# Designing a minibinder for a chalcone isomerase domain protein

The target is a chalcone isomerase domain-containing protein from Alteromonadaceae, possibly just one domain of it.

Target sequence: MANPVAELKKVGAAKLEIFFFDIYFSTLFSADGNYQENTFPIALKIKYLRDIKSKDLLERTQQEWQKLGYSDEDTQPWLEKLATMWPNINKHDELTLLVQSDGTSEFYLNDEAIGEIQDTKFGRHFLAIWLDKNCSYPKLRKQLIGGE

The binder is a helical miniprotein of 94 residues.

Starting sequence: SEEEERRRRRLAREIERLLRRYERLLRRYRRQGGDGADEFDNGLREMRRFLRALAEAARRNEMPLSALNNAYREARNILKLMIDELEEDIRENQ

Predicted structure:
């Protein structure tokens, strides 16, 4: 068992609530506990509050990247890689992305490493779903980066 | 635009099919004596309340079409999750 955030400090935390349904609780970690854009290592830990099929995780990721203006041509290789590693999520599972200091990414399910992405562009584009100024949930972003 | 309205109508039809499926599953769950039936029924009522508010906003031109489409898409996605949870509870209750 690995602890991908053992050497990191909490930056902020937020719950994703859509309509009246709680979806997950998320926590952002960094080396010093402060958020700075494109500064690694950085980790996002998501504790799911519902069962979610891997197909739906992938579909949602694609939708969010499209909203951010990323082309399907650029993101398709990443979606294919994620499809090989993301299982169906059970309620209370924790899925963690660690973007390492060299820019590579690892995913953990309940502190077990489940895959790696060597493309150093992946980490910032995936985290943009939560952290870009044009993300779908600005209140969630504010809380994750240490605000109210 | 006409394209965005067609998309909204397609989403609305998909949502209606999912609602009918959820209602059928909920009736099955109640017949089995499912412990969580009232909670799933409350979820259905909340979803219907939200969808009625969206339909009202659409009729009154209170939201841009892009925002309506996003809201309908979110509702469809949540309803799929609700169906998955209810199907799992049905399987566990058998």
């Amino acid at each position: 068992m690995a602890n991908p955030v053992a050497e990191l400090k909490k930056v902020g935390a937020a719950k994703l609530e859509i309509f009246f349904f709680d979806i997950y609780f998320s926590t952002l970690f960094s080396a010093d506990g402060n958020y700075q854009e494109n500064t690694f290592p950085i980790a996002l830990k998501i504790k799911y509050l519902r069962d979610i099929k891997s197909k739906d995780l992938l579909e949602r990721t694609q939708q969010e990247w499209q909203k951010l203006g990323y082309s399907d041509e650029d993101t398709q290789p990443w979606l294919e890689k994620l499809a090989t590693m993301w299982p169906n999520i059970n309620k209370h599972d924790e899925l963690t992305l660690l973007v390492q200091s060299d820019g590579t990414s690892e995913f953990y399910l309940n502190d077990e490493a489940i895959g790696e992405i060597q493309d150093t562009k992946f980490g910032r584009h995936f985290l943009a779903i939560w952290l870009d100024k044009n993300c779908s949930y600005p209140k969630l972003r504010k809380q994750l980066i240490g605000g109210e | 635009s006409e394209e965005e309205e067609r998309r909204r109508r397609r989403l609305a039809r998909e949502i209606e099919r999912l609602l009918r499926r959820y209602e059928r599953l909920l009736r099955r769950y109640r017949r089995q004596g499912g412990d969580g039936a009232d909670e799933f029924d409350n979820g259905l009522r909340e979803m219907r309340r939200f969808l009625r508010a969206l339909a009202e906003a659409a009729r009154r031109n209170e939201m841009p079409l892009s925002a309506l489409n996003n809201a309908y898409r979110e509702a469809r996605n949540i309803l799929k999750l609700m169906i998955d949870e209810l199907e799992e509870d049905i399987r566990e209750n058998q």

The site spans the target's strand and loop residues from Ile18 to Ile23, a loop from Leu49 to Lys53, a helical face from Asp56 to Lys67, and the loop residues Lys91 and Tyr137.

All structures and outcomes here are computed predictions, untested by experiment. Each candidate mutates the binder and is compared with the best design so far, initially the starting design, which the model cannot place reliably on the target.

## Candidate 1

Q: What does Ala75Arg + Asp84Ser do?

A: It is predicted to impair binding. Both mutations lie in helix 3, adding a positive charge and removing a negative one. Neither design docks convincingly, so contacts cannot explain the decline. The starting design stays.

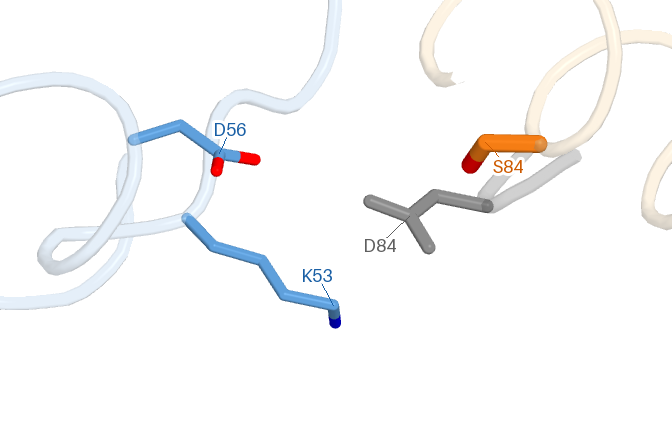
Asp84Ser near target Lys53 and Asp56, with old side chains gray, new ones orange and target residues blue in all close-ups. These views use one predicted model apiece and draw its polar contacts as dashes; the text follows the consensus of the predictions, so the two can differ.

## Candidate 2

Q: What happens with Phe50Val, in helix 2?

A: The design is predicted to bind far more tightly. It now takes a defined position, with binder Val50 against target Phe19 and Phe20. Compact, nonpolar valine probably leaves room for these rings where phenylalanine crowded them. Phe50Val is carried forward.

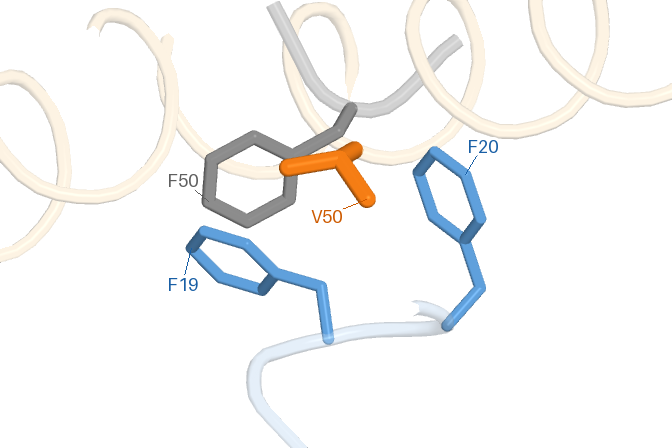
Phe50Val with target Phe19 and Phe20.

## Candidate 3

Q: How does Glu46Leu + Ile78Asn + Asp84Ser fare?

A: It scores far below the best design so far, and the docking becomes uncertain. Previously, binder Glu46 touched target Phe20, Ile78 rested on target Ile18 and Phe21, and Asp84 formed a salt bridge with target Lys53. Polar asparagine on a hydrophobic patch is a plausible culprit, though it is not isolated. None is kept.

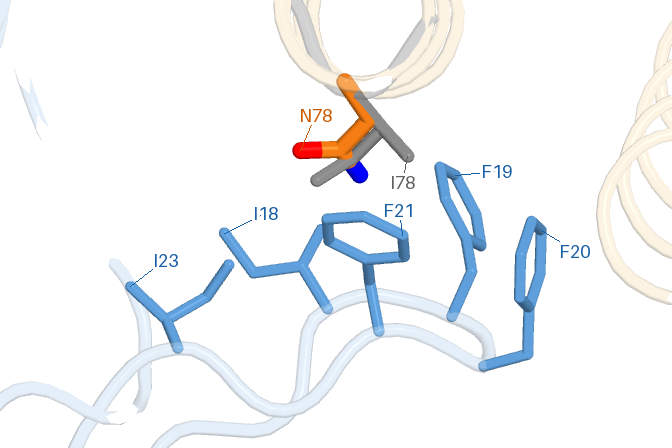
Ile78Asn, laid onto the earlier design's pose, with target Ile18, Phe19, Phe20, Phe21 and Ile23.

## Candidate 4

Q: What follows from Gly43Gln + Glu74Arg?

A: The pair is predicted to weaken binding greatly. In helix 2, Gln43 gains a hydrogen bond to target Arg50. In helix 3, Arg74 still touches target Ile18 and Phe19 and bonds to the target's Ser136 backbone, but loses glutamate's salt bridge to target Arg60 and hydrogen bond to Tyr137. Putting a positive charge near Arg60 may be the cost. Both are dropped.

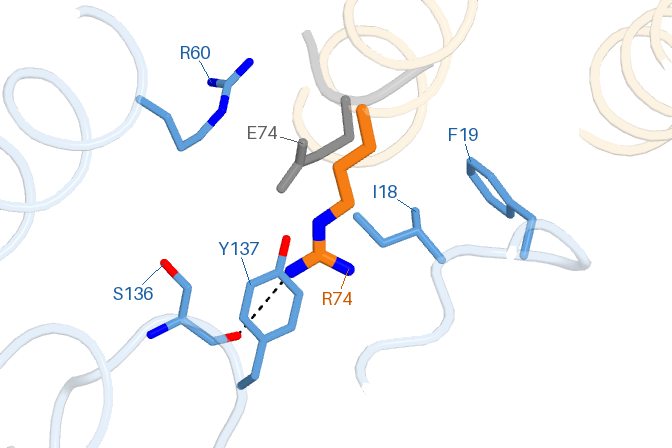
Glu74Arg with target Ile18, Phe19, Arg60, Ser136 and Tyr137.

## Candidate 5

Q: What about Glu46Leu + Ala71Glu + Glu85Arg?

A: Binding is predicted to be much weaker, with no reliable placement. Binder Ala71 grazed target Phe19, where a charge may fit poorly. Binder Glu85 paired with target Arg50, which an arginine would be expected to repel. Their effects cannot be separated from that of Glu46Leu, and all are discarded.

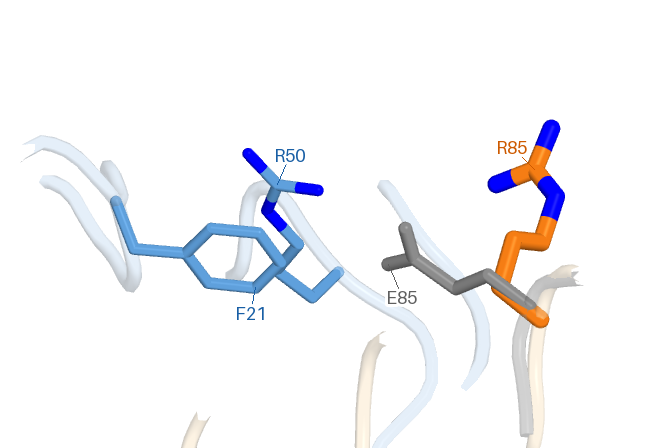
Glu85Arg, laid onto the earlier design's pose, with target Phe21 and Arg50.

## Candidate 6

Q: What is the effect of Leu81Tyr, in helix 3?

A: It is predicted to impair binding. Tyrosine keeps leucine's contacts with target Phe21 and Ile52 and also reaches Ile23 and Asp56, while target Phe19 trades binder Glu74 for Ile78. The larger, more polar side chain may disturb the fit despite touching more. Leucine stays.

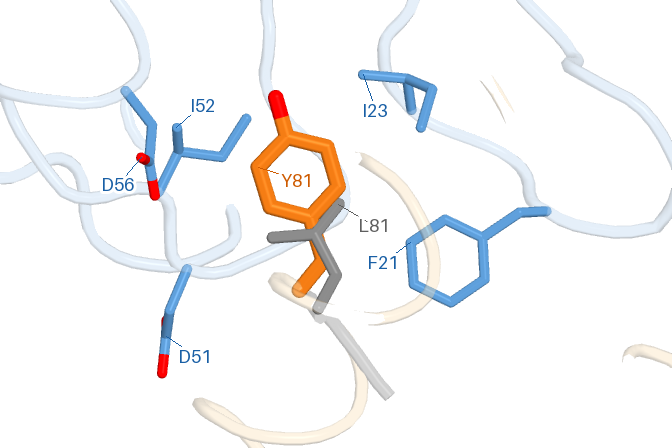
Leu81Tyr with target Phe21, Ile23, Asp51, Ile52 and Asp56.

## Candidate 7

Q: How does Glu46Arg + Asn77Phe compare?

A: The pair is predicted to improve binding. Binder Arg46 lies against target Phe20, as glutamate did. In helix 3, Asn77 only brushed target Gln63, whereas Phe77 nestles against target Ile18, Ile52 and Arg60. Binder Lys80 also gains a salt bridge to target Glu59. Covering nonpolar surface with the ring seems a likely benefit, though neither mutation is tested alone. Both are carried forward.

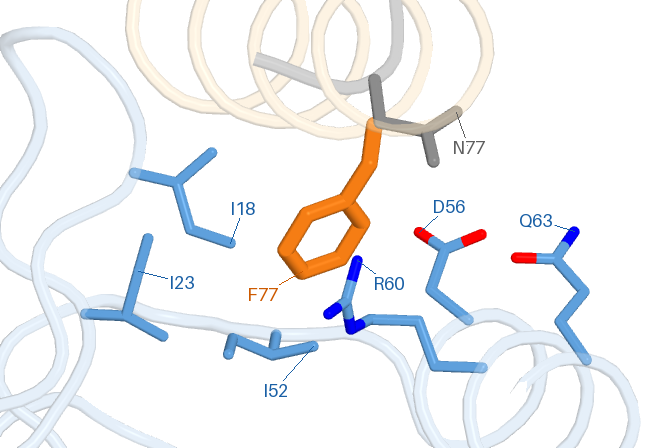
Asn77Phe with target Ile18, Ile23, Ile52, Asp56, Arg60 and Gln63.

## Candidate 8

Q: What does Gly43Asp + Arg76Gln + Ile78Val bring?

A: This design is predicted to bind more tightly. Binder Asp43 leans on target Phe20, which glycine hardly reached. Gln76 gives up arginine's faint contact with target Gln63, and Val78 keeps hydrophobic contact with target Ile18 and Phe21. These modest shifts do not reveal which mutation helps. All three join the best design so far.

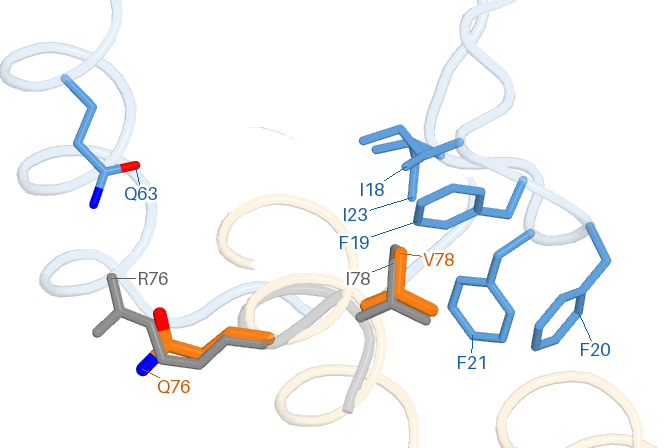
Ile78Val and Arg76Gln with target Ile18, Phe19, Phe20, Phe21, Ile23 and Gln63.

## Candidate 9

Q: What results from Arg30Glu + Glu74Asn + Glu85Ile?

A: It is predicted to weaken binding. Position 30, in helix 1, stays off the interface. Binder Asn74 hydrogen-bonds to target Arg60 in place of the salt bridge and loses target Tyr137. Ile85 touches target Phe21 but cannot pair with Arg50. Binder Arg73 gains contacts, while Val50 leaves target Phe20 and Phe77 leaves target Arg60. Lost charge pairing may contribute, and the mutations are dropped.

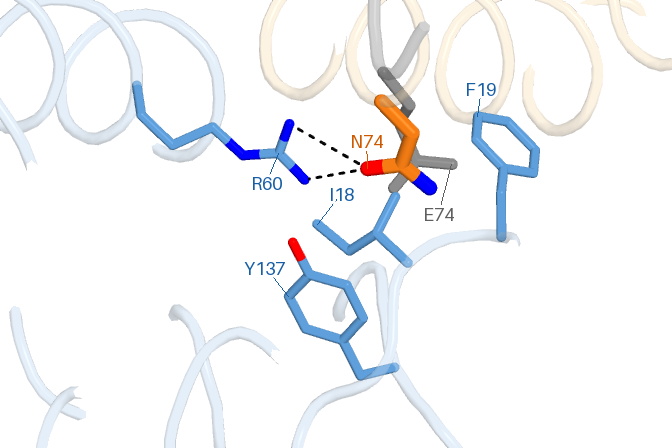
Glu74Asn with target Ile18, Phe19, Arg60 and Tyr137.

## Candidate 10

Q: What does Arg73Lys do, in helix 3?

A: Predicted binding is essentially unchanged. Arginine skimmed target Gln63 and Gln66, lysine skims only Gln63, and binder Asn70 now rests on target Lys67. Swapping similar side chains at the rim apparently matters little. Arginine stays.

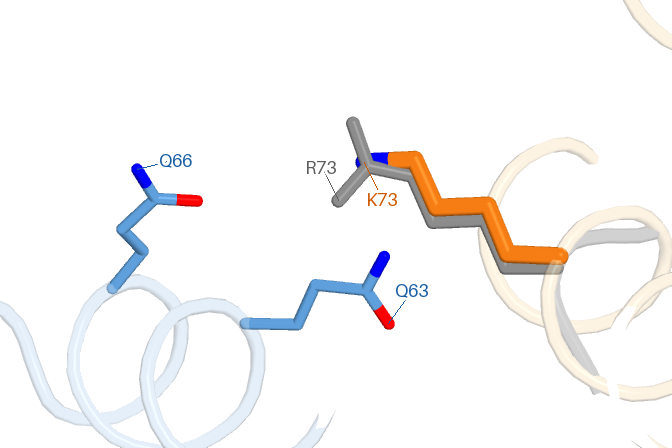
Arg73Lys with target Gln63 and Gln66.

## Candidate 11

Q: How does Glu74Asn + Glu88Arg turn out?

A: It scores about level with the best design so far. Binder Asn74 again trades the salt bridge to target Arg60 for a hydrogen bond and loses target Tyr137. Arg88, late in helix 3, forms a salt bridge with target Asp51, which glutamate scarcely touched. Either the effects cancel or both are small. Neither is adopted.

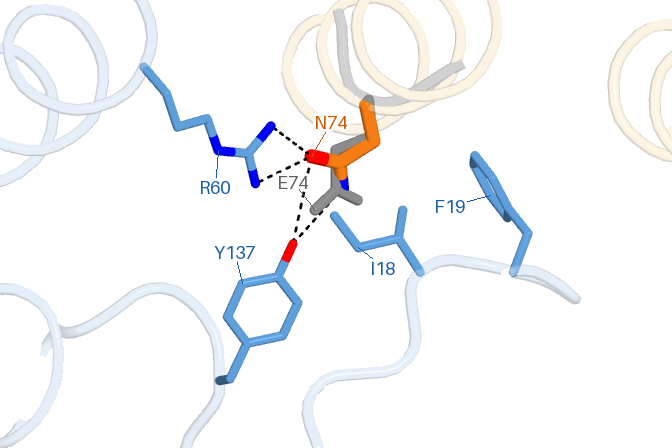
Glu74Asn with target Ile18, Phe19, Arg60 and Tyr137.

## Candidate 12

Q: What happens with Asp43Asn + Arg46Leu?

A: The pair is predicted to leave binding much the same. Both helix 2 positions still touch target Phe20, so their charges seem dispensable when removed together. Leucine's tolerance here also points toward the other mutations in candidates 3 and 5. The pair is not kept.

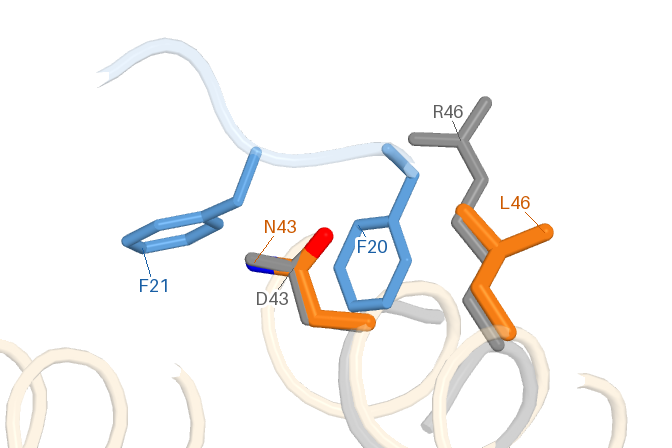
Asp43Asn and Arg46Leu with target Phe20 and Phe21.

## Candidate 13

Q: What comes of Arg73Lys + Glu74Asn + Glu85Ile?

A: The design is predicted to bind more weakly. Binder Lys73 rests on target Gln63, and Asn74 hydrogen-bonds to target Arg60 and Tyr137. Ile85 touches target Phe21, but the salt bridges to target Arg60 and Arg50 are gone. Since the first two mutations appeared in candidates that held level, suspicion falls on Glu85Ile, or on losing both bridges together. None is retained.

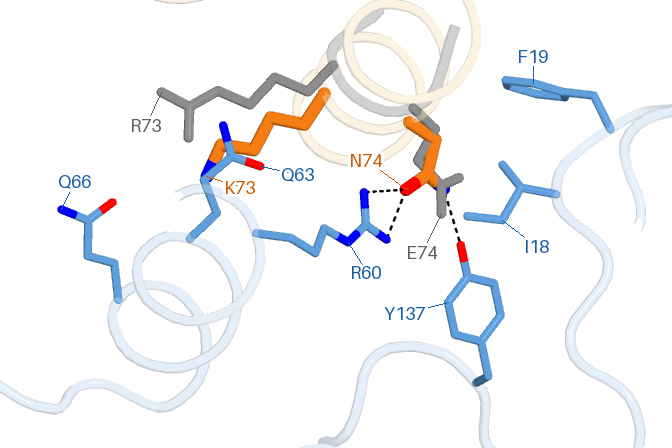
Glu74Asn and Arg73Lys with target Ile18, Phe19, Arg60, Gln63, Gln66 and Tyr137.

## Candidate 14

Q: What does Glu88Arg do alone?

A: It makes little difference to predicted binding. The salt bridge to target Asp51 forms again, while binder Glu74 loses its packing against target Tyr137. A charge pair at the edge may gain little over contact with water. This suggests that Glu74Asn also had little effect in candidate 11. Glu88 stays.

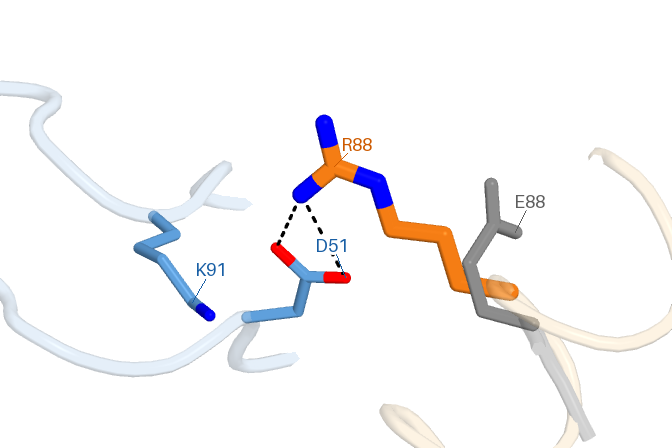
Glu88Arg with target Asp51 and Lys91.

## Candidate 15

Q: How does Asp38Gly + Asp84Val fare?

A: It scores about the same as the best design so far. Position 38, in helix 2, has no lasting target contact. Binder Val84 touches target Asp51 and Lys53, giving up the salt bridge to Lys53 but also the like-charge approach to target Asp56. Those changes may offset each other. Neither mutation is kept.

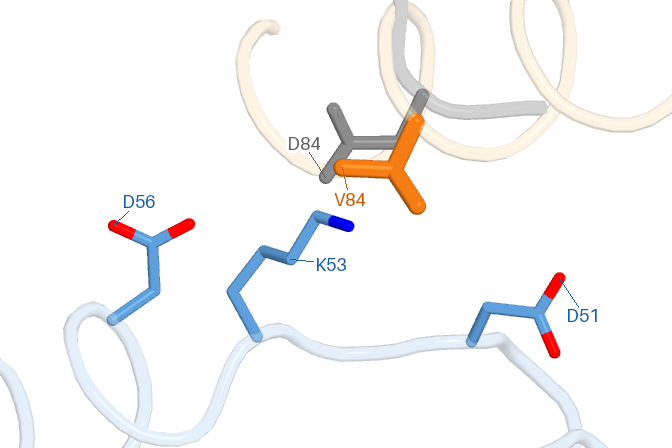
Asp84Val with target Asp51, Lys53 and Asp56.

## Candidate 16

Q: What is the effect of Phe40Met, in helix 2?

A: It is predicted to impair binding. Neither side chain touches the target consistently, so contacts offer no explanation. The ring may support the binder's own fold. Phenylalanine stays.

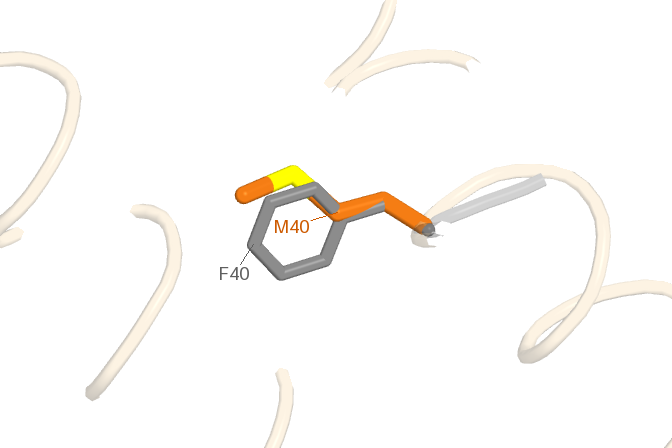
Phe40Met, with no target residue close enough to draw.

## Candidate 17

Q: What follows from Asp43Trp + Met82Gln + Asp84Ser?

A: It is predicted to weaken binding sharply. Binder Trp43 spreads over target Phe20 and Phe21. Both rings previously met binder Met82, but polar Gln82 only grazes Phe21. Ser84 loses the salt bridge to target Lys53. Losing methionine's hydrophobic packing is a plausible cause, though tryptophan's bulk or the serine could contribute. All are dropped.

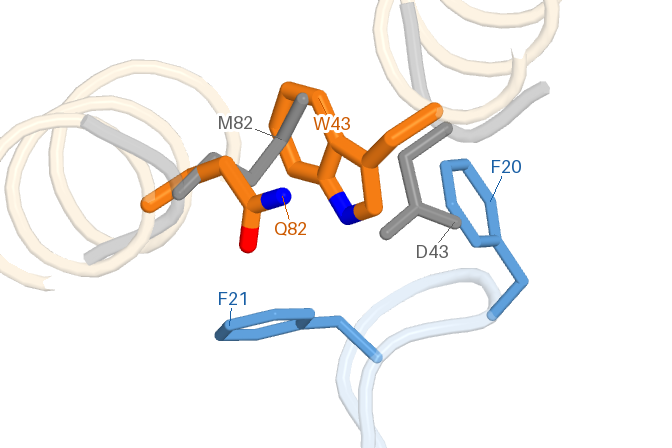
Asp43Trp and Met82Gln with target Phe20 and Phe21.

## Candidate 18

Q: What does Asn70Phe do, in helix 3?

A: Predicted binding holds about steady. Asparagine's hydrogen bond to target Lys67 gives way to ring contacts with target Lys67 and Ser136. This polar edge may offer an aromatic side chain little to bury. Asn70 stays.

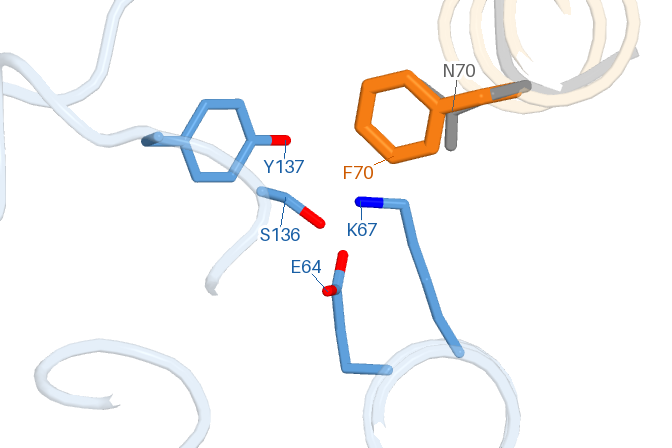
Asn70Phe with target Glu64, Lys67, Ser136 and Tyr137.

## The final design

Candidate 8 is the best overall, carrying Gly43Asp + Glu46Arg + Phe50Val + Arg76Gln + Asn77Phe + Ile78Val. It is predicted to bind far more tightly than the starting design, with a confidently modelled interface.

Final sequence: SEEEERRRRRLAREIERLLRRYERLLRRYRRQGGDGADEFDNDLRRMRRVLRALAEAARRNEMPLSALNNAYREAQFVLKLMIDELEEDIRENQ

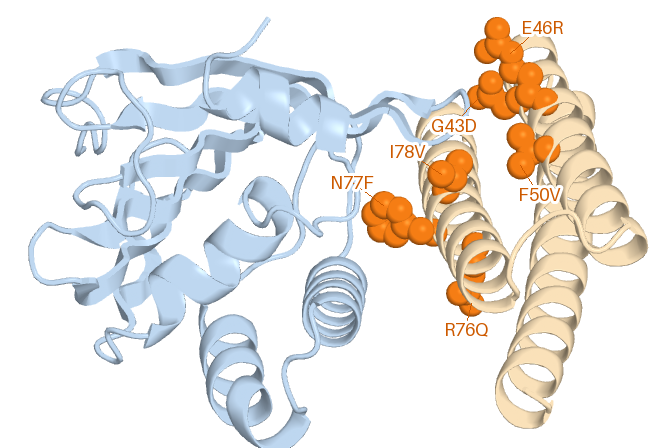
The final complex, with the target pale blue, the binder pale orange and side chains that differ from the start as orange spheres.

## What this target wants from a binder

The predictions favor well-fitted hydrophobic contact with the target's Ile18, Phe19, Phe20, Phe21 and Ile52. The clearest preferences are compact valine over phenylalanine at binder position 50 and leucine over tyrosine at 81. Binder Met47, Phe77, Val78 and Met82 complete this surface, with positions 43 and 46 flanking target Phe20.

Around that patch, the favored design matches charges: binder Glu74 with target Arg60, Glu85 with target Arg50, Lys80 with target Asp56 and Glu59, and Asp84 with target Lys53. Not every bridge seems essential, since Asn74 and Val84 each appear in candidates that hold level. Binder positions 70, 73 and 88 tolerate the substitutions tried without predicted gain.

The predictions argue against large rings at binder positions 50 and 81, and against replacing Phe40 with methionine. On less direct evidence from combined mutations, they also disfavor polar residues at 78 and 82, arginine at 74 or 85, and removing both of those glutamates together.